# Mutating a minibinder against a ParB/Sulfiredoxin domain-containing protein

The target was a ParB/Sulfiredoxin domain-containing protein from Gammaproteobacteria.

Target sequence: MSPQDLKPNEEVIPERVEWLQQKVLHEQIWRVPITVDRLSGSIMDGHHRHLVACRLGLAKVPCILLDYDEVEFISTHPSRALTPKCVIEHAQAGQRLPAKSTRHQFVRPLPNCNISLKLLIDNSYQLDYHALRI

Starting binder sequence: NFPEELKRVLREYAKKLPKGSKISLPYFRLTYKEGGKEKTEYPLAVDVNGKVMEGVVEEGSEEAEEFLRAVKEYLESLASQ

All structures and binding effects described here were predicted by computer, not measured in a laboratory.

## The binder's first two strands and the target loop around Pro109

With Ser24→Ala and Pro26→Ser made in the binder's first strand, binding was predicted to be comparable to that of the starting design. Ser24 had rested against the target's Arg108, whereas alanine only grazed the target's Leu132 and Arg133. Ser26 kept proline's contacts with the target's Pro111 and Tyr129 and added a hydrogen bond to the backbone of its Pro109. These small gains and losses may have cancelled out, and neither mutation was kept.

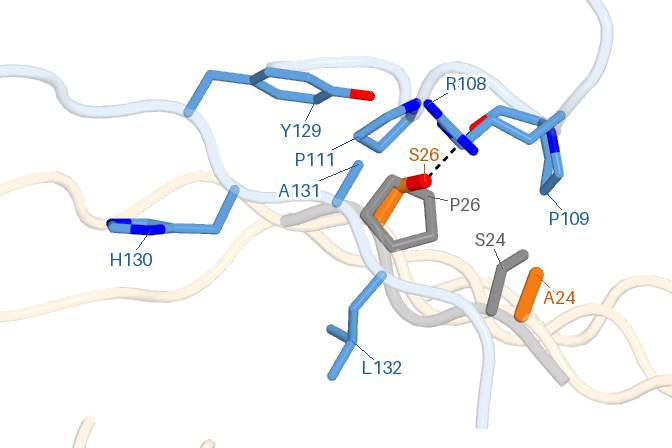
Ser24→Ala and Pro26→Ser, with old side chains in gray, new ones in orange and target residues, including Arg108, Pro109, Pro111 and Tyr129, in blue. The close-ups each come from a single predicted structure, whose polar contacts are dashed; the description keeps to bonds found in a majority of the models.

Introduced into the binder's second strand, Asp47→Glu gave an improved predicted affinity. Aspartate had hardly reached the target's Pro109, but glutamate lay against it, and the binder's Ala45 came into contact with the target's Pro111. Glutamate carries the same charge with an extra methylene, so the gain probably came from better reach to the proline ring. This variant became the best design so far, and Glu47 was carried forward.

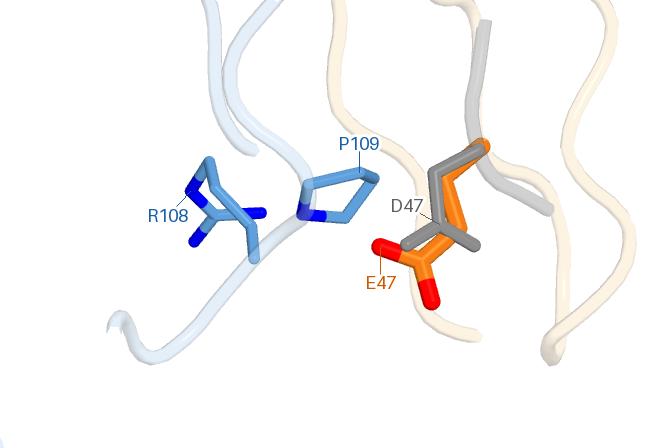
Asp47→Glu beside the target's Arg108 and Pro109.

Pro26→Glu together with the reversal Glu47→Asp appeared to have no effect on computed binding relative to the best design so far. Glu26 retained the contacts with the target's Pro111 and Tyr129, hydrogen-bonded to that tyrosine and formed salt bridges with the target's Arg108 and Arg133. Asp47 still touched the target's Pro109 this time. The new charge pairs may have made up for the shorter side chain at 47, but the two effects could not be separated. The variant was set aside.

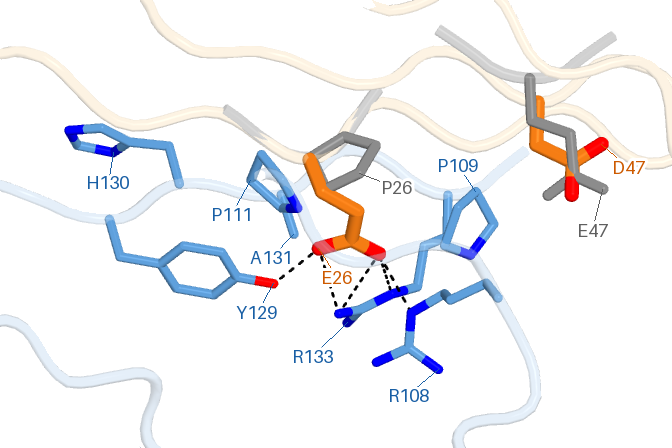
Pro26→Glu and Glu47→Asp near the target's Arg108, Pro109, Tyr129 and Arg133.

When the binder carried Pro26→Asp alone, its predicted affinity fell. Like glutamate, aspartate paired with the target's Arg108 and Arg133, hydrogen-bonded to its Tyr129 and stayed against its Pro111. The binder's Arg11 lost contact with the target's Ile134, but the contacts did not clearly explain the decline. Exposed salt bridges often repay little of the cost of stripping water from the charges, and aspartate is a poor strand former, so either could have contributed. Pro26 stayed.

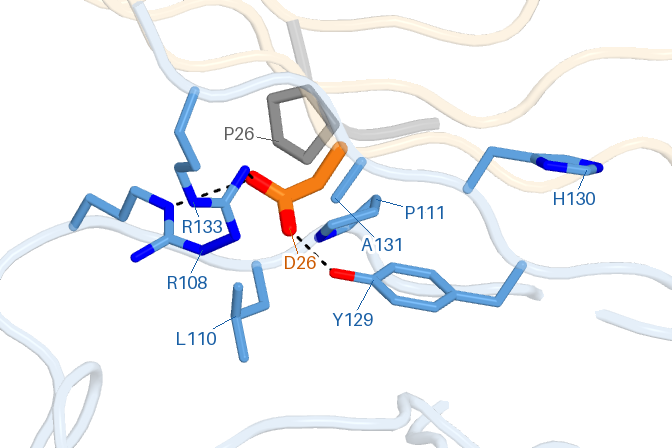
Pro26→Asp with the target's Arg108, Pro111, Tyr129 and Arg133.

## The binder's second helix and the strands along the interface

With Tyr74→Arg made in the binder's second helix, binding was expected to be much poorer. Neither side chain made lasting contact with the target, yet the binder's Ala45 lost the target's Pro111, and its Val52 lost the target's Pro109. The effect was presumably indirect: tyrosine may have helped support the binder's sheet in a way that a flexible, charged side chain could not. The mutation was dropped.

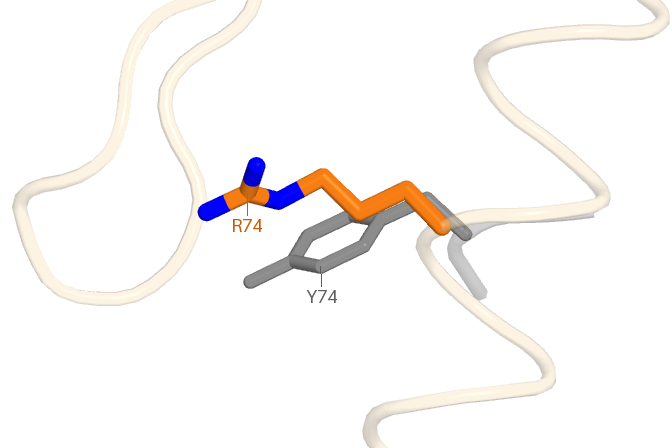
Tyr74→Arg in the binder, with no target residue near enough to be drawn.

Introduced together, Pro26→Tyr in the first strand and Pro43→Ser in the second gave a severely compromised predicted affinity. Tyr26 spread across the target's Arg108, Pro109, Pro111 and Ala131 but gave up proline's contact with its Tyr129. Ser43 stayed against the target's Cys113 and added a hydrogen bond to that residue's backbone. Elsewhere, the binder's Lys22 came near the like-charged Arg133 of the target, and its Ala45 left the target's Pro111. The bulky ring may have pushed the partners out of alignment, though neither mutation was tested alone. Both were discarded.

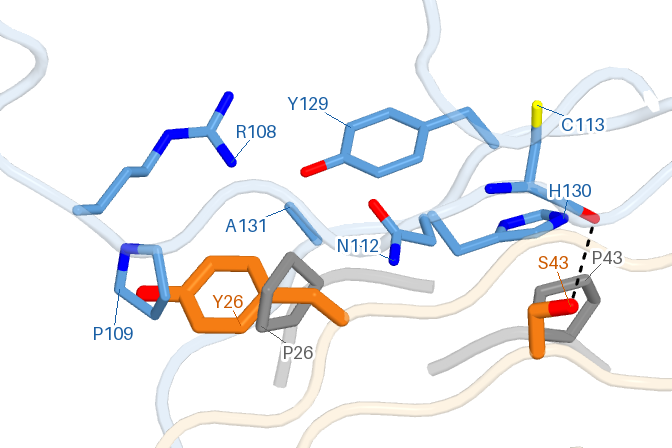
Pro26→Tyr and Pro43→Ser near the target's Arg108, Pro109, Cys113, Tyr129 and Ala131.

Arg29→Lys in the first strand, combined with Val52→Ala in the third, appeared to impair modelled binding greatly. Lys29 kept arginine's backbone hydrogen bond with the target's Asp128. Val52 had leaned on the target's Pro109, a contact the smaller alanine did not maintain, and the binder's Pro26 and Ala45 lost the target's Tyr129 and Pro111, respectively. Thinner hydrophobic cover on the target loop was a plausible cause, but the lysine could not be ruled out. Neither change was kept.

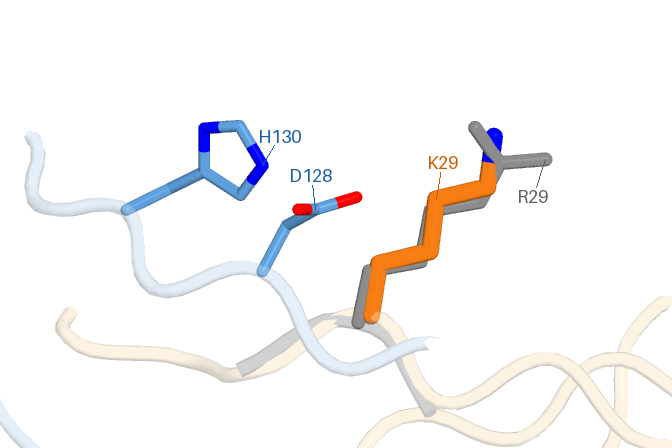
Arg29→Lys beside the target's Asp128 and His130.

## The binder's first strand and the target strand around Asp128

When the binder carried Ile23→Leu and Leu25→Ile, its computed affinity fell. Position 23 still lay against the target's Ile134 and shared a backbone hydrogen bond with it. Position 25 kept its backbone bond to the target's Leu132 and now also packed against it. Nothing in these contacts accounted for the decline. Leucine and isoleucine branch at different carbons, so the exchange may have subtly altered the strand's fit. The original pair remained.

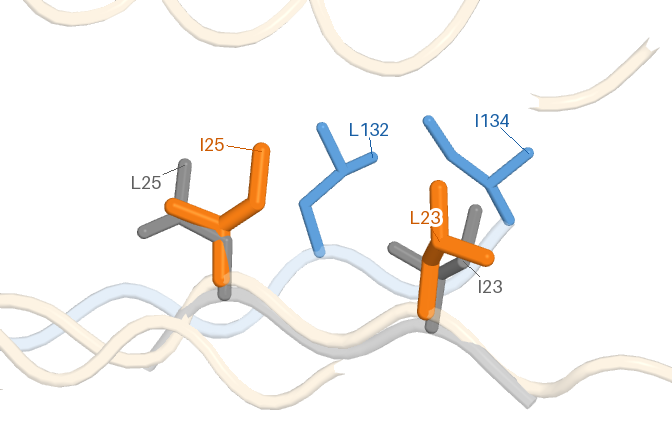
Ile23→Leu and Leu25→Ile alongside the target's Leu132 and Ile134.

With Arg29→Tyr as the only mutation, binding was predicted to be far poorer. The backbone hydrogen bond to the target's Asp128 survived and no other contact changed, leaving the size of the loss unexplained. A rigid aromatic ring might have been awkward at this spot, but that was only a guess. Arg29 stayed.

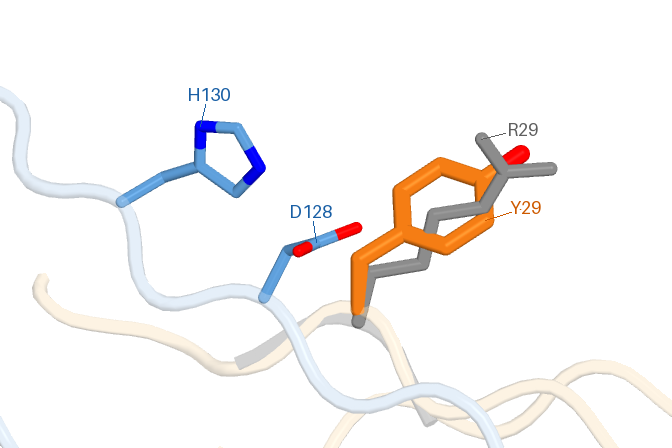
Arg29→Tyr next to the target's Asp128 and His130.

Introduced into the first strand, Phe28→Tyr and Lys33→Arg gave a sharply reduced predicted affinity. Position 33 only brushed the target's Ser124 either way. Phe28 had occupied a largely hydrophobic pocket formed by the target's Pro33, Ile64, Pro111, Cys113, Leu127 and Tyr129. Tyrosine kept those neighbors, touched the target's Asn112 and hydrogen-bonded to the backbone of its Pro111. However, the binder's Ala45, Glu47 and Val52 all lost their hold on the target's Pro109 or Pro111. Making room for the hydroxyl may have shifted that loop relative to the binder, although the arginine could also have mattered. The variant was not adopted.

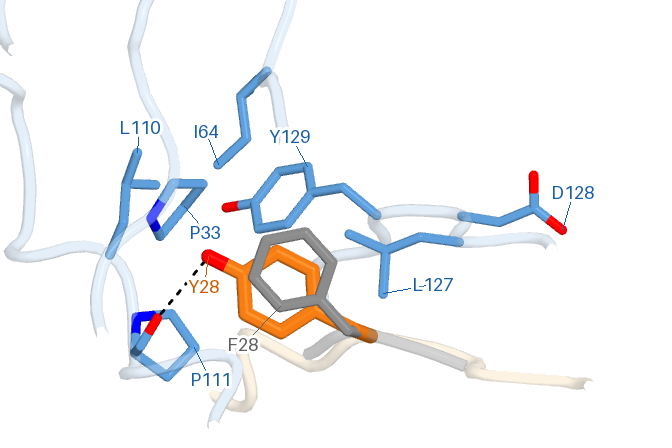
Phe28→Tyr among the target's Pro33, Ile64, Pro111, Leu127 and Tyr129.

## The target loop from Pro109 to Asn114 and the adjoining pocket

Pro43→Asn and Ala45→Val, both in the second strand, appeared to improve modelled binding. Pro43 had simply rested against the target's Cys113. Asparagine instead lay against the target's Asn112 and hydrogen-bonded to its Asn114 and the backbone of its Cys113. Ala45 had touched only the target's Pro111, while valine reached Pro109 as well. The pair seemed to match the loop's chemistry, with an amide facing its polar stretch and a branched hydrophobic group facing its prolines. Neither could be credited alone, and both joined Glu47 in the new best design so far.

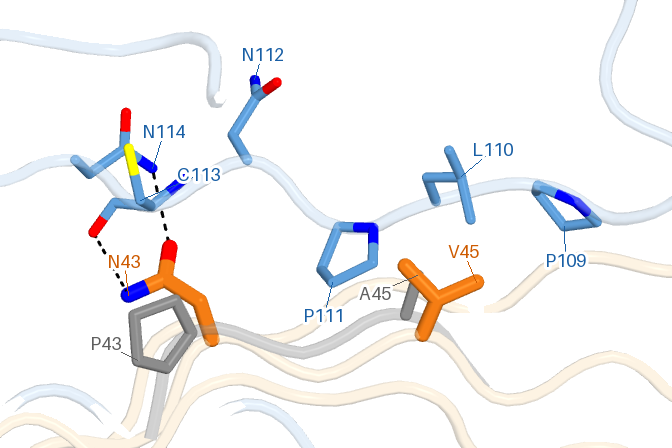
Pro43→Asn and Ala45→Val along the target loop from Pro109 to Asn114.

When that design carried Phe28→Glu and Glu47→Lys, its expected affinity fell steeply. No reliable bound arrangement emerged, so the new contacts could not be read. The mutations removed the ring that had filled the target's pocket and reversed the charge of the residue beside the target's Pro109. Burying a carboxylate among hydrophobic residues would be costly, and lysine might have been repelled by the target's nearby Arg108. Either could have been responsible, and both were dropped.

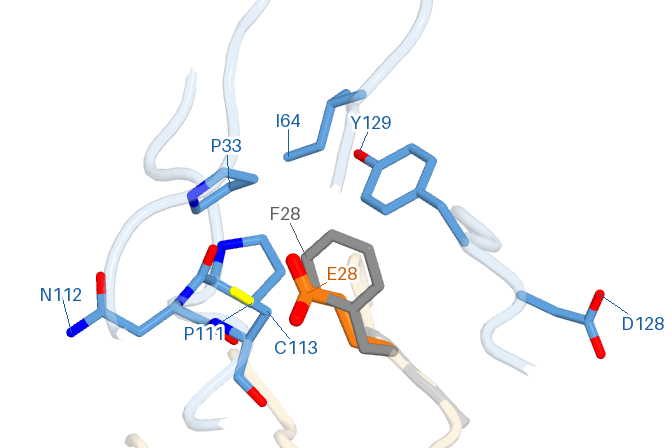
Phe28→Glu, overlaid on the earlier design's pose, with the target's Pro33, Ile64, Pro111, Cys113 and Tyr129.

## Positions around the paired strands

With Arg11→Gln in the first helix and Tyr27→Lys in the first strand, binding was predicted to be poorer. Gln11 touched the target's Ile134 just as arginine had. Lys27 kept the backbone bond to the target's His130, but traded tyrosine's packing against that histidine for another hydrogen bond. The aromatic face may have been worth more than a bond from a flexible side chain, though the glutamine's share was unknown. Neither mutation was retained.

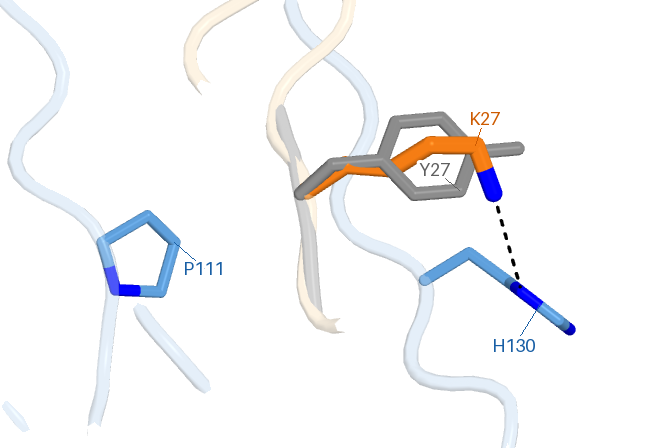
Tyr27→Lys with the target's Pro111 and His130.

Introduced into the third strand, Val56→Thr left the computed affinity essentially conserved. Both side chains only skimmed the target's Asn114. Threonine has nearly the shape of valine, and its hydroxyl made no new bond to the target, which probably explained the indifference. Val56 was left in place.

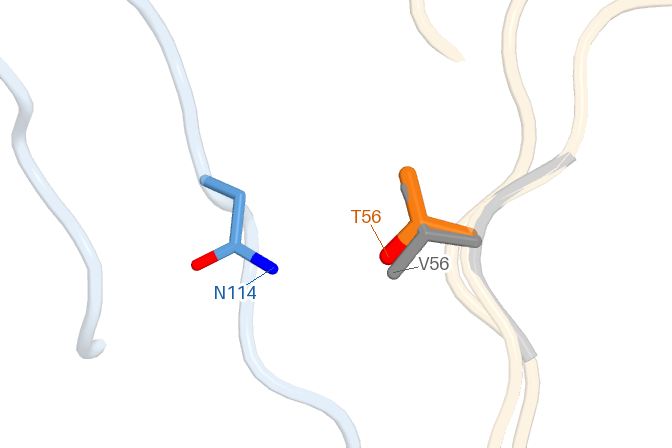
Val56→Thr near the target's Asn114.

Arg29→Leu appeared to have no effect on predicted binding. In the best design so far, Arg29 formed a salt bridge with the target's Asp128 as well as the backbone hydrogen bond, and leucine kept only the latter. The salt bridge therefore seemed dispensable here, making lost charge an unconvincing explanation for the tyrosine result, although that came from an earlier design. With nothing gained, Arg29 remained.

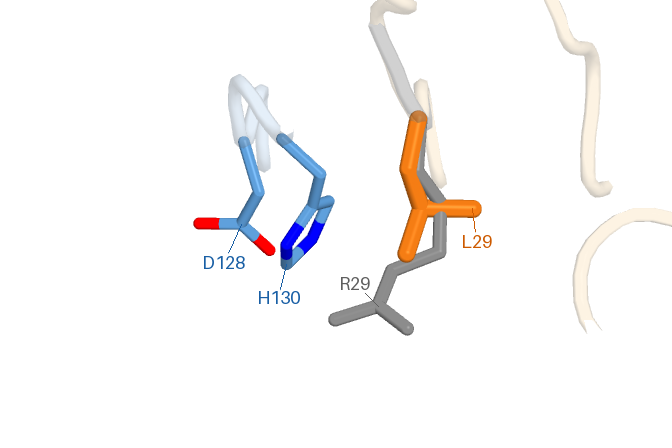
Arg29→Leu beside the target's Asp128 and His130.

When the binder carried Lys7→Glu in the first helix together with Phe28→Tyr, its modelled affinity dropped greatly. Glu7 lay against the target's Leu132, as lysine had. Tyr28 filled the same pocket as phenylalanine and again hydrogen-bonded to the backbone of the target's Pro111. Meanwhile, the binder's Asn43 lost the target's Asn112, and its Val45 and Glu47 lost the target's Pro109. Both Tyr28 variants had thus loosened contact with the same loop, which cast suspicion on the hydroxyl without isolating it. This variant was also set aside.

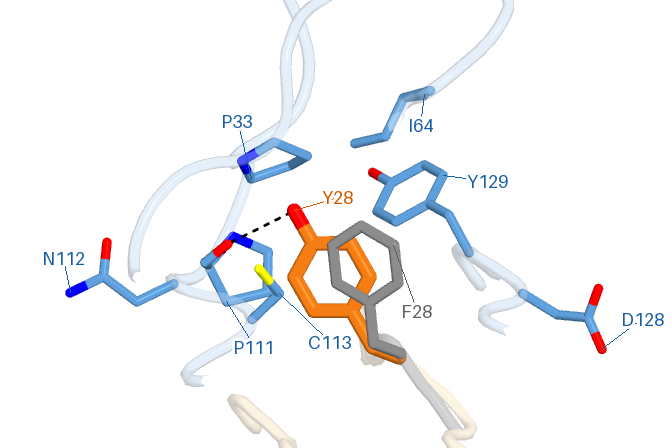
Phe28→Tyr surrounded by the target's Pro33, Ile64, Pro111, Asn112, Cys113 and Tyr129.

## The interface as a whole

The best design overall combined Pro43→Asn, Ala45→Val and Asp47→Glu. It was predicted to bind far better than the starting design, with a confidently modelled interface.

Final binder sequence: NFPEELKRVLREYAKKLPKGSKISLPYFRLTYKEGGKEKTEYNLVVEVNGKVMEGVVEEGSEEAEEFLRAVKEYLESLASQ

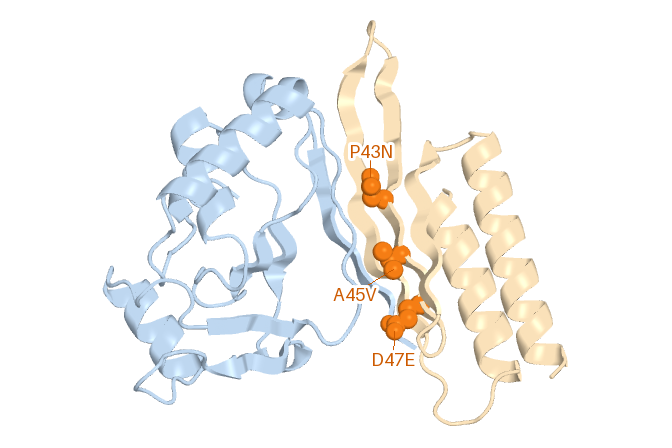
The final complex, with the target in pale blue, the binder in pale orange and side chains that differ from the start as orange spheres.

The predictions favored a binder whose first strand paired with the target's strand from Gln126 to Ile134, using backbone hydrogen bonds from binder positions 23, 25, 27, 29 and 31. Along it, the best design kept Ile23 and Leu25, a compact Pro26, an aromatic Tyr27 against the target's His130, and Phe28 in the hydrophobic pocket. The binder's Leu30 and Tyr32 covered the target's Ile115, Leu119, Tyr125 and Leu127, though neither was varied.

The predicted gains all came from the binder's second strand, facing the target loop from Pro109 to Asn114. The favored combination was a hydrogen-bonding amide at 43, a branched hydrophobic side chain at 45 and the longer acid, glutamate, at 47.

The predictions argued against aspartate at binder position 26, tyrosine at 29 and arginine in place of Tyr74. Less certainly, because they came in paired mutations, they also disfavored a hydroxyl or charge at 28, a bulky ring at 26, lysine at 27 or 47, a smaller residue at 52 and swapping the side chains at 23 and 25. Extra salt bridges or hydrogen bonds did not reliably help, and many of the largest predicted losses coincided with the binder slipping off the target's Pro109 or Pro111.